A minibinder against a Bacteroidota phosphoglycolate phosphatase

How does a small protein hold on to a surface where greasy side chains lie among charged and polar ones? Hydrocarbon gains from being hidden from water, while polar groups pay a price for burial unless they find a partner. That is the problem posed by a largely helical patch on our target, phosphoglycolate phosphatase from Bacteroidota.

Here is the target sequence: MNFSNKKVIFWDFDGVIISSEEIRIYGFKEVLKDYPKKQVEQLLEFHKKNGGLSRYVKFRYFFEDVRGEEVSEPIINNLAMQFSKIMLDNLTSRELLIADTYNFISNQYQNFEMHIVSGSDEKELRELCSQLGLVNFFDLIYGSPTPKTSLVAQIILDKNYEPQDCVLIGDSINDYEAAKINGVDFIGFNNIHLKERGLSYIEGFE

And here is the starting binder, 74 residues long: NPSSDGPTGGARRRRQRIAKALIPPARTIARALIKAVDARYARSGSADDQAERKRLRQEIVDLIVATRYYLLSL

In silico complex, binder last:
């Protein structure tokens, strides 16, 4: 069953802890406002299907796959930094917390080892968690540019965890793949398409 | 029914069992390598040395992830 016999919870951030999708979409549109709208719409389609991938992967997709252009790492990093400025300006309201998730975490964090693993920029993620009052619930808060698969692997190695004692809770197929590669159980949340694929899924925590 | 997988299905399941058995030893080795890297840089306050420690640790993590991809693809 969901949390039976689990000692460790890896938490995705966006779509699980915080309701951020509208603001993330706004951020992509704003950073890329000088590019053709049709190309930005293609990126947004990719983003919606790949919620667990970092903005670095998404900006690279935009130039390389949508525009057919080579792109330098400094250009990608500059766009990612502009995106983070918009996120830090707009994602700090506690009204954005998903109440069911927050209530579970705040009531249960002493019974589990809880970590955040996110596609969000790590520096941005830590600042958001600080401003949202989340830091004391989590041992580790890790984000991009390191891929989520590697973040989970790193935590398991550093903490000497057994993968079967761990569960990852996420809202995207990218979260499922990160769990699968690491031998960690996955529970889908807040995305009916995960349930429709037959993945283990919860409607809420209480 | 295990035999319903066809002539190559039994061999694939055997390889998957062997791969699953190799993952715990591979994880043990990765932990030992990380410990050795940490010990090598334990006495250094140098920013260059701590950047190299972080880089080496990331390479070890990437290796275990790549190894799991390979073993699970057998």
């Amino acid at each position: 069953m969901n949390f039976s016999n689990k000692k460790v919870i890896f938490w995705d951030f966006d779509g699980v802890i915080i309701s951020s999708e509208e603001i993330r979409i706004y951020g992509f549109k704003e950073v890329l406002k000088d590019y053709p709208k049709k190309q930005v719409e293609q990126l947004l389609e990719f983003h919606k299907k790949n919620g667990g991938l970092s903005r670095y992967v998404k900006f690279r997709y935009f130039f390389e796959d949508v525009r057919g252009e080579e792109v330098s790492e400094p250009i990608i990093n500059n766009l990612a930094m502009q995106f983070s400025k918009i996120m830090l300006d707009n994602l700090t309201s506690r009204e954005l917390l998903i109440a069911d998730t927050y209530n579970f975490i705040s009531n249960q964090y002493q019974n589990f080892e809880m970590h955040i693993v996110s596609g969000s920029d790590e520096k941005e993620l830590r600042e958001l968690c600080s401003q949202l009052g989340l830091v004391n619930f989590f041992d580790l808060i890790y984000g991009s540019p390191t891929p989520k698969t590697s973040l989970v692997a790193q935590i398991i190695l550093d903490k000497n965890y057994e993968p079967q004692d761990c569960v990852l809770i996420g809202d995207s197929i990218n979260d499922y793949e990160a769990a699968k590669i690491n031998g960690v159980d996955f529970i889908g949340f807040n995305n009916i398409h995960l349930k429709e694929r037959g993945l283990s899924y919860i409607e809420g925590f209480e | 029914n295990p035999s319903s997988d066809g002539p190559t299905g039994g061999a694939r399941r055997r390889r998957q069992r062997i791969a699953k058995a190799l993952i715990p030893p591979a994880r043990t080795i990765a932990r030992a390598l990380i410990k050795a890297v940490d010990a090598r840089y334990a006495r250094s306050g140098s920013a260059d040395d701590q950047a190299e420690r972080k880089r080496l640790r990331q390479e070890i993590v990437d290796l275990i992830v790549a190894t799991r991809y390979y073993l699970l693809s057998l």

Every structure here is computed, as is every judgment that a mutation strengthens, weakens or maintains binding; nothing is measured.

At the outset, the binder's first helix brings R27, A30, R31 and I34 against the target's L157, while its second helix runs past the target's D158, Q154, S150, T149, I181 and N182. Each step makes a mutation in the best binder so far, which we call the template, and is compared with it.

We begin with R57N, in the second helix, and the predicted effect is negative. The arginine forms a salt bridge with the target's D158, whereas the asparagine variant cannot be placed on the target with confidence. Asparagine is shorter and neutral, so it plausibly lacks both the reach and the charge for that pairing.

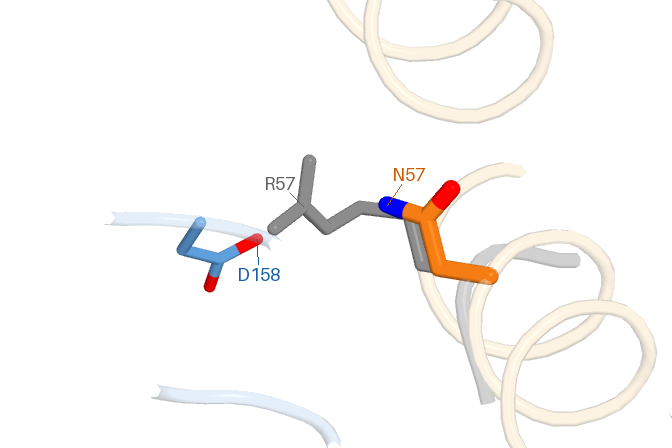
R57N beside target D158, with the variant laid onto the template's pose, the old side chain in gray, the new one in orange and the target residue in blue. In every panel, a dashed line is a polar contact in that particular model; the text follows the consensus of the predictions, so the two can differ.

Y69I, further along the same helix, outperforms the template in silico. Tyrosine and isoleucine both rest against the target's I181, so the contacts alone do not explain the gain. Perhaps a compact aliphatic group fits there more comfortably than a phenol ring. We carry Y69I forward.

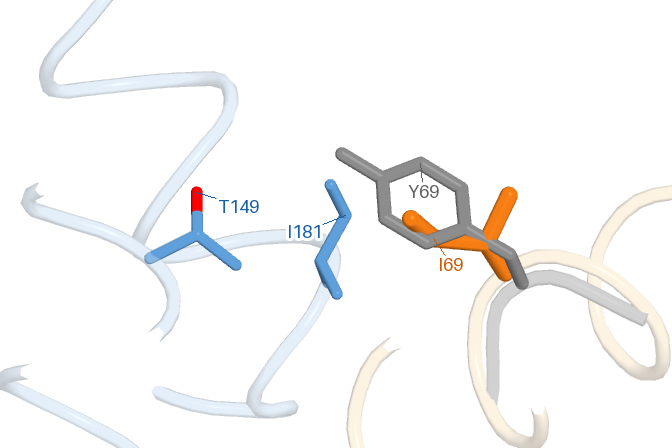
Y69I with target residues T149 and I181.

Next comes R57K, which is inferior by the score. Lysine keeps the positive charge that pairs with the target's D158, yet the variant has no reliable pose. Charge alone seems insufficient, and arginine's longer reach and flat, hydrogen-bonding guanidinium group may matter too.

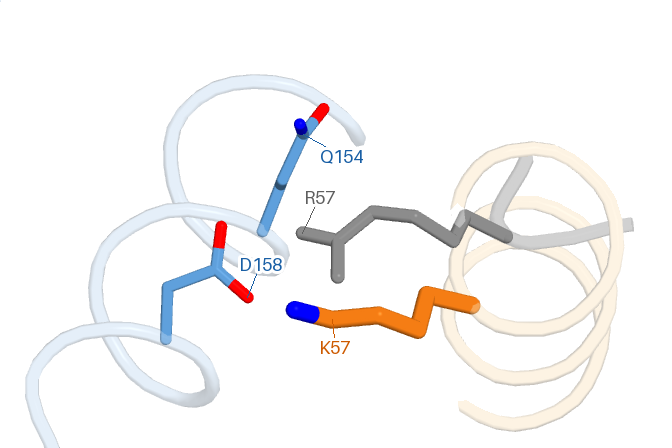
R57K with target residues Q154 and D158.

With P2R, in the loop at the binder's amino terminus, the predicted effect is neutral. Neither proline nor arginine makes lasting contact with the target, and the template keeps its proline.

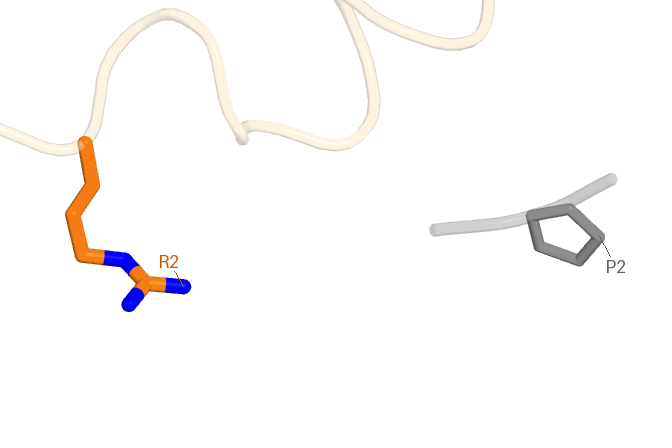
P2R, with the old binder laid onto the new pose and no target residue close enough to draw.

R57E underperforms in silico by a wide margin. An acid replaces the arginine that pairs with the target's D158, and no dependable pose emerges. Repulsion between the carboxylates would explain why this costs more than asparagine or lysine does. R57 stays.

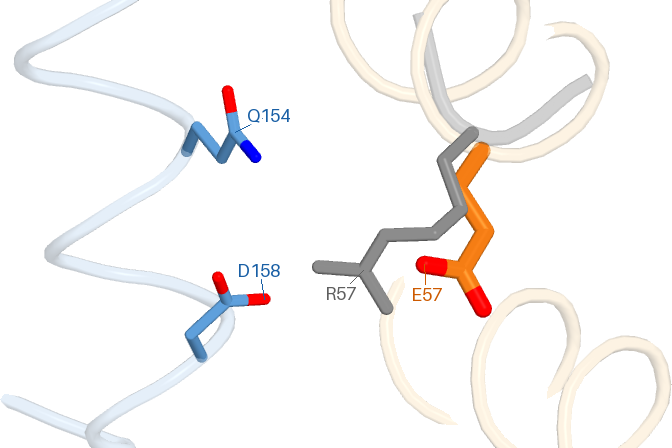
R57E with target residues Q154 and D158.

Turning to the first helix, we have R31M, and its predicted effect is negative. The arginine lies against the target's L157 and N160, and hydrogen bonds to N160 and to the backbone of I156, L157 and Y161. Methionine offers a long, flexible chain but cannot donate such bonds, which may be why this variant's placement is uncertain.

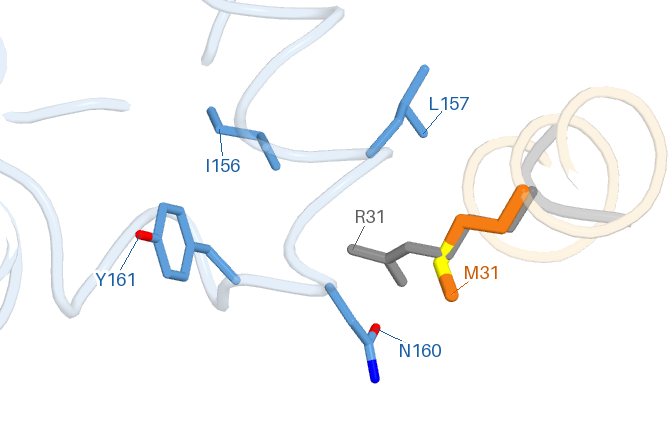
R31M with target residues I156, L157, N160 and Y161.

A39N, also in the first helix, comes out about level by the score. Neither side chain engages the target steadily. Elsewhere the binder's R68 loses a hydrogen bond to the backbone of the target's N182, at no evident cost. The template is unchanged.

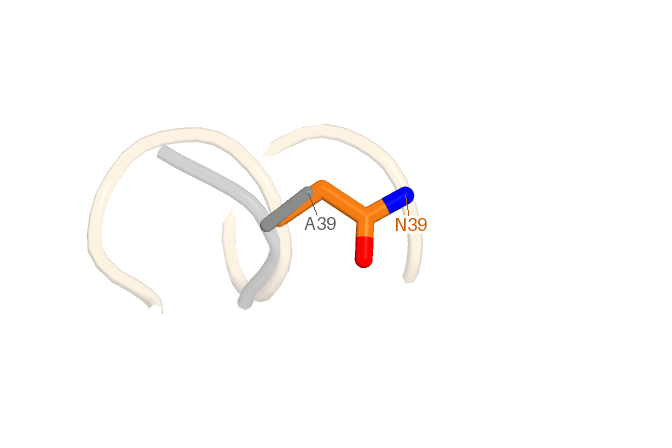
A39N, with no target residue near enough to be shown.

Now I69V trims the isoleucine we adopted earlier, and it performs much like the template in silico. Valine still meets the target's I181, while the binder's R68 trades a hydrogen bond to the backbone of I181 for one to N182. Either branched aliphatic residue appears to serve, and we keep isoleucine.

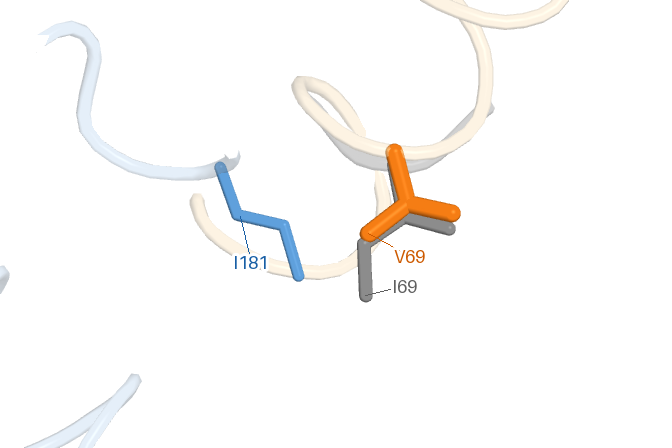
I69V with target residue I181.

The opposite exchange, V61I in the second helix, has no appreciable predicted effect. Both residues sit against the target's S150 and Q154. Hydrogen bonds drop out between binder D62 and target S150, and between binder R68 and the backbone of target N182. There seems to be room for the extra carbon but no net reward, so valine remains.

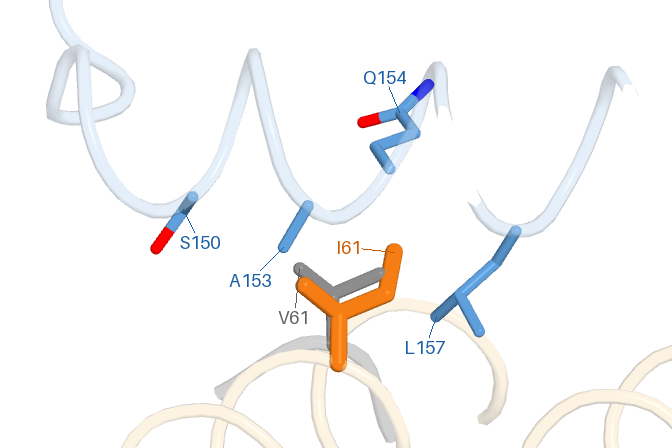
V61I with target residues S150, A153, Q154 and L157.

L72K, near the end of the second helix, is inferior by the score. In the template this leucine leans on the target's I181; with lysine, the binder's position is unresolved. A likely reading is that a charged side chain makes a poor substitute in a nonpolar contact, particularly near the target's own K180.

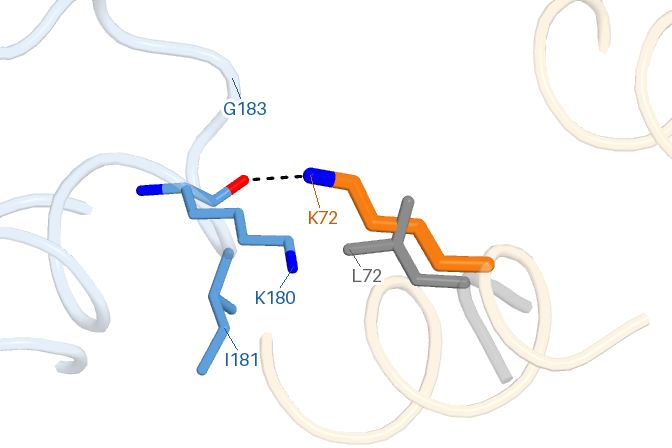
L72K with target residues K180, I181 and G183.

For D62Y, in the same helix, the predicted effect is negative. The aspartate hydrogen bonds to the target's S150, and the tyrosine variant yields no trustworthy pose. Remember that V61I loses that same bond without a penalty, so the bulk of the ring or the loss of charge may matter more than the bond itself.

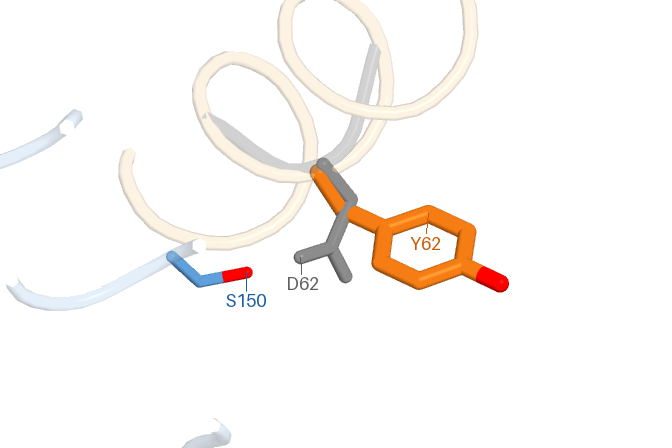
D62Y with target residue S150.

Back in the first helix, R27H underperforms in silico. Arginine lies across the target's L157 and P163, while histidine touches only P163. The binder's R31 also lets go of its packing against L157 and its bond to the backbone of I156, and binder D62 loses its bond to target S150. New contacts do form: a salt bridge from R31 to target E162, a hydrogen bond from R68 to target N182, and packing of L72 against target K180. They apparently fail to make up for the losses, notably the poorer coverage of L157.

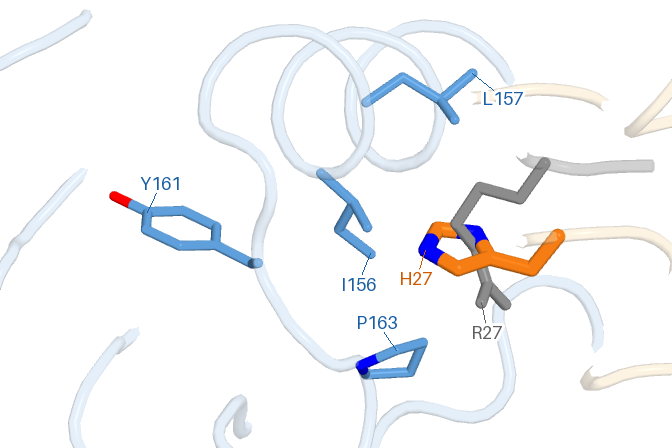
R27H with target residues I156, L157, Y161 and P163.

R40P is inferior to the template by the score. This arginine has no persistent contact with the target, yet the proline variant cannot be positioned reliably. The cause is probably structural: the residue belongs to the first helix, and proline lacks the amide hydrogen that a helical backbone uses.

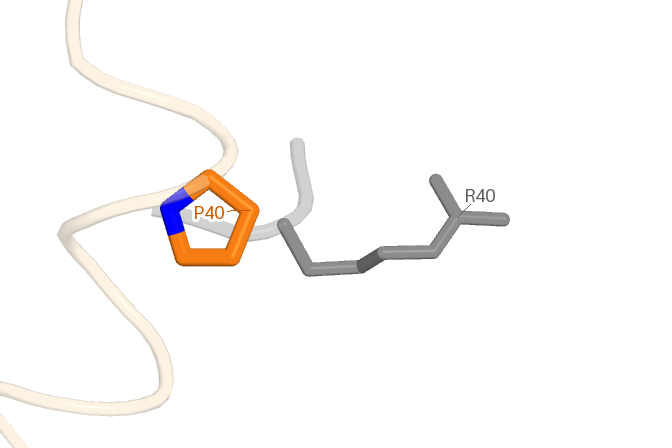
R40P, with no target residue within drawing distance.

With R27G, the predicted effect is negative. The side chain that spans the target's L157 and P163 is gone, and the pose becomes uncertain. Glycine may also loosen the helix, but taken together with histidine, it suggests that this position needs reach. We keep R27.

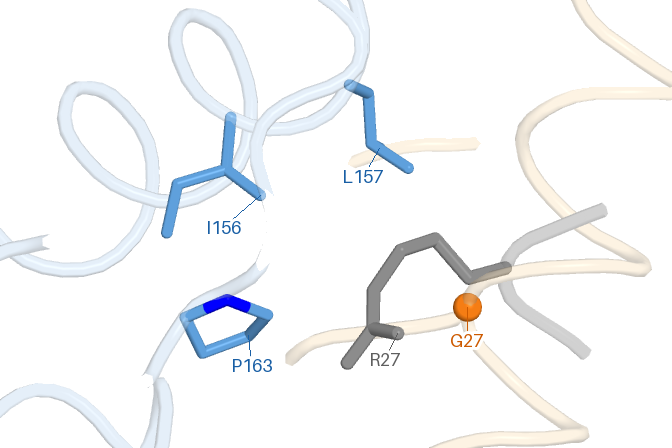
R27G with target residues I156, L157 and P163.

P24K, earlier in the first helix, is superior by the score. Proline makes no steady contact, and lysine only grazes the target's E162. Meanwhile binder L72 gains contact with target K180, and binder D62 loses its bond to target S150. A positive charge near an acid may help, as may relieving the helix of a proline, and we cannot separate the two. K24 joins the template.

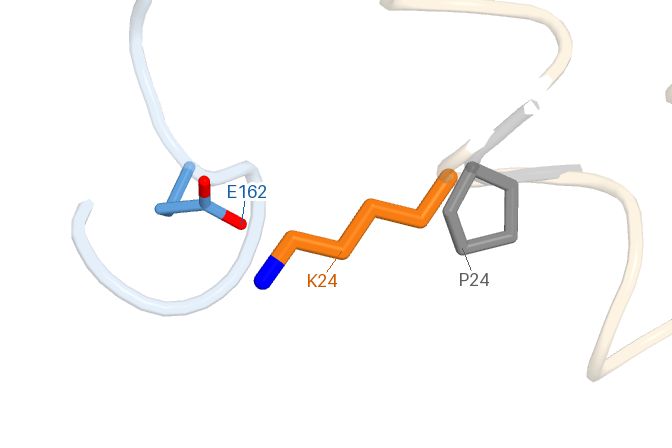
P24K with target residue E162.

I64Y, in the second helix, outperforms the template in silico by a large margin. Isoleucine only brushes the target's A153 and L157, whereas tyrosine settles against both. Alanine's small side chain presumably leaves a space beside the leucine that the ring can fill. Binder D62 regains its bond to target S150, while R31 loses its hydrogen bonds to target N160 and the I156 backbone, and L72 parts from target K180. The added packing seems to outweigh those losses, and Y64 is carried forward.

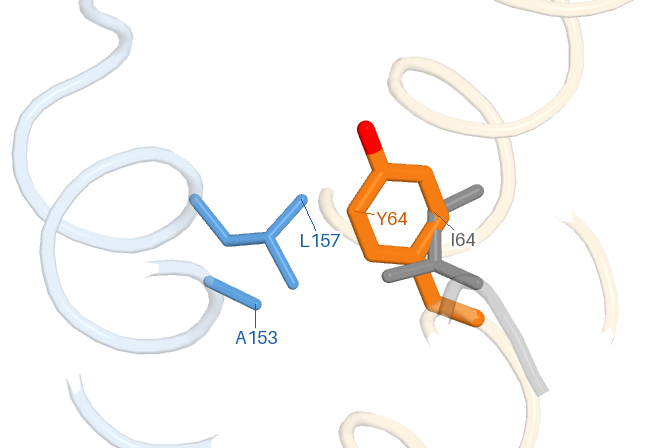
I64Y with target residues A153 and L157.

The best design overall therefore combines P24K, I64Y and Y69I. It is far superior to the start by the score, and its interface is predicted with confidence.

Here is its sequence: NPSSDGPTGGARRRRQRIAKALIKPARTIARALIKAVDARYARSGSADDQAERKRLRQEIVDLYVATRIYLLSL

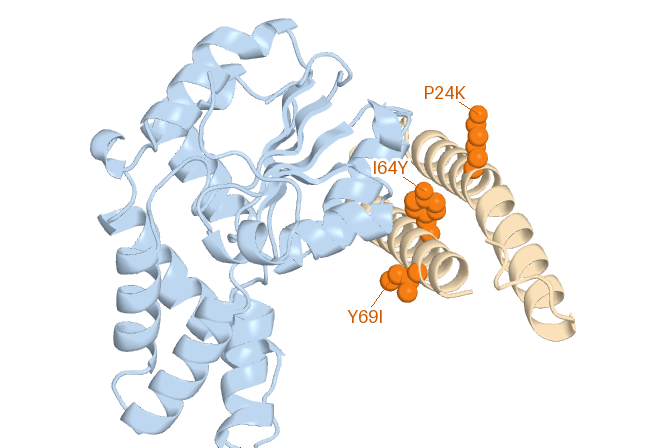
The whole final complex, with the target in pale blue, the binder in pale orange and the side chains that differ from the start as orange spheres.

So what does this target want from a binder? The predictions favor thorough coverage of its L157. The binder's A30 and I34 lie against that leucine, arginines at 27 and 31 add long side chains with polar tips, and tyrosine at 64 covers both it and the target's A153. In the final model, R27 also pairs with the target's E162, and R31 hydrogen bonds to the L157 backbone.

Along the second helix, the predictions favor arginine at 57 opposite the target's D158, valine or isoleucine at 61, and aspartate over tyrosine at 62. Around the target's I181 they favor aliphatic side chains, with isoleucine or valine at 69 and leucine at 72. The binder's V65 and R68 complete the modelled interface, though, like A30 and I34, they are never varied.

What the predictions discourage is an acid at 57, or even lysine or asparagine there, along with shorter side chains at 27, the loss of hydrogen-bond donors at 31, a positive charge at 72 and proline within the first helix.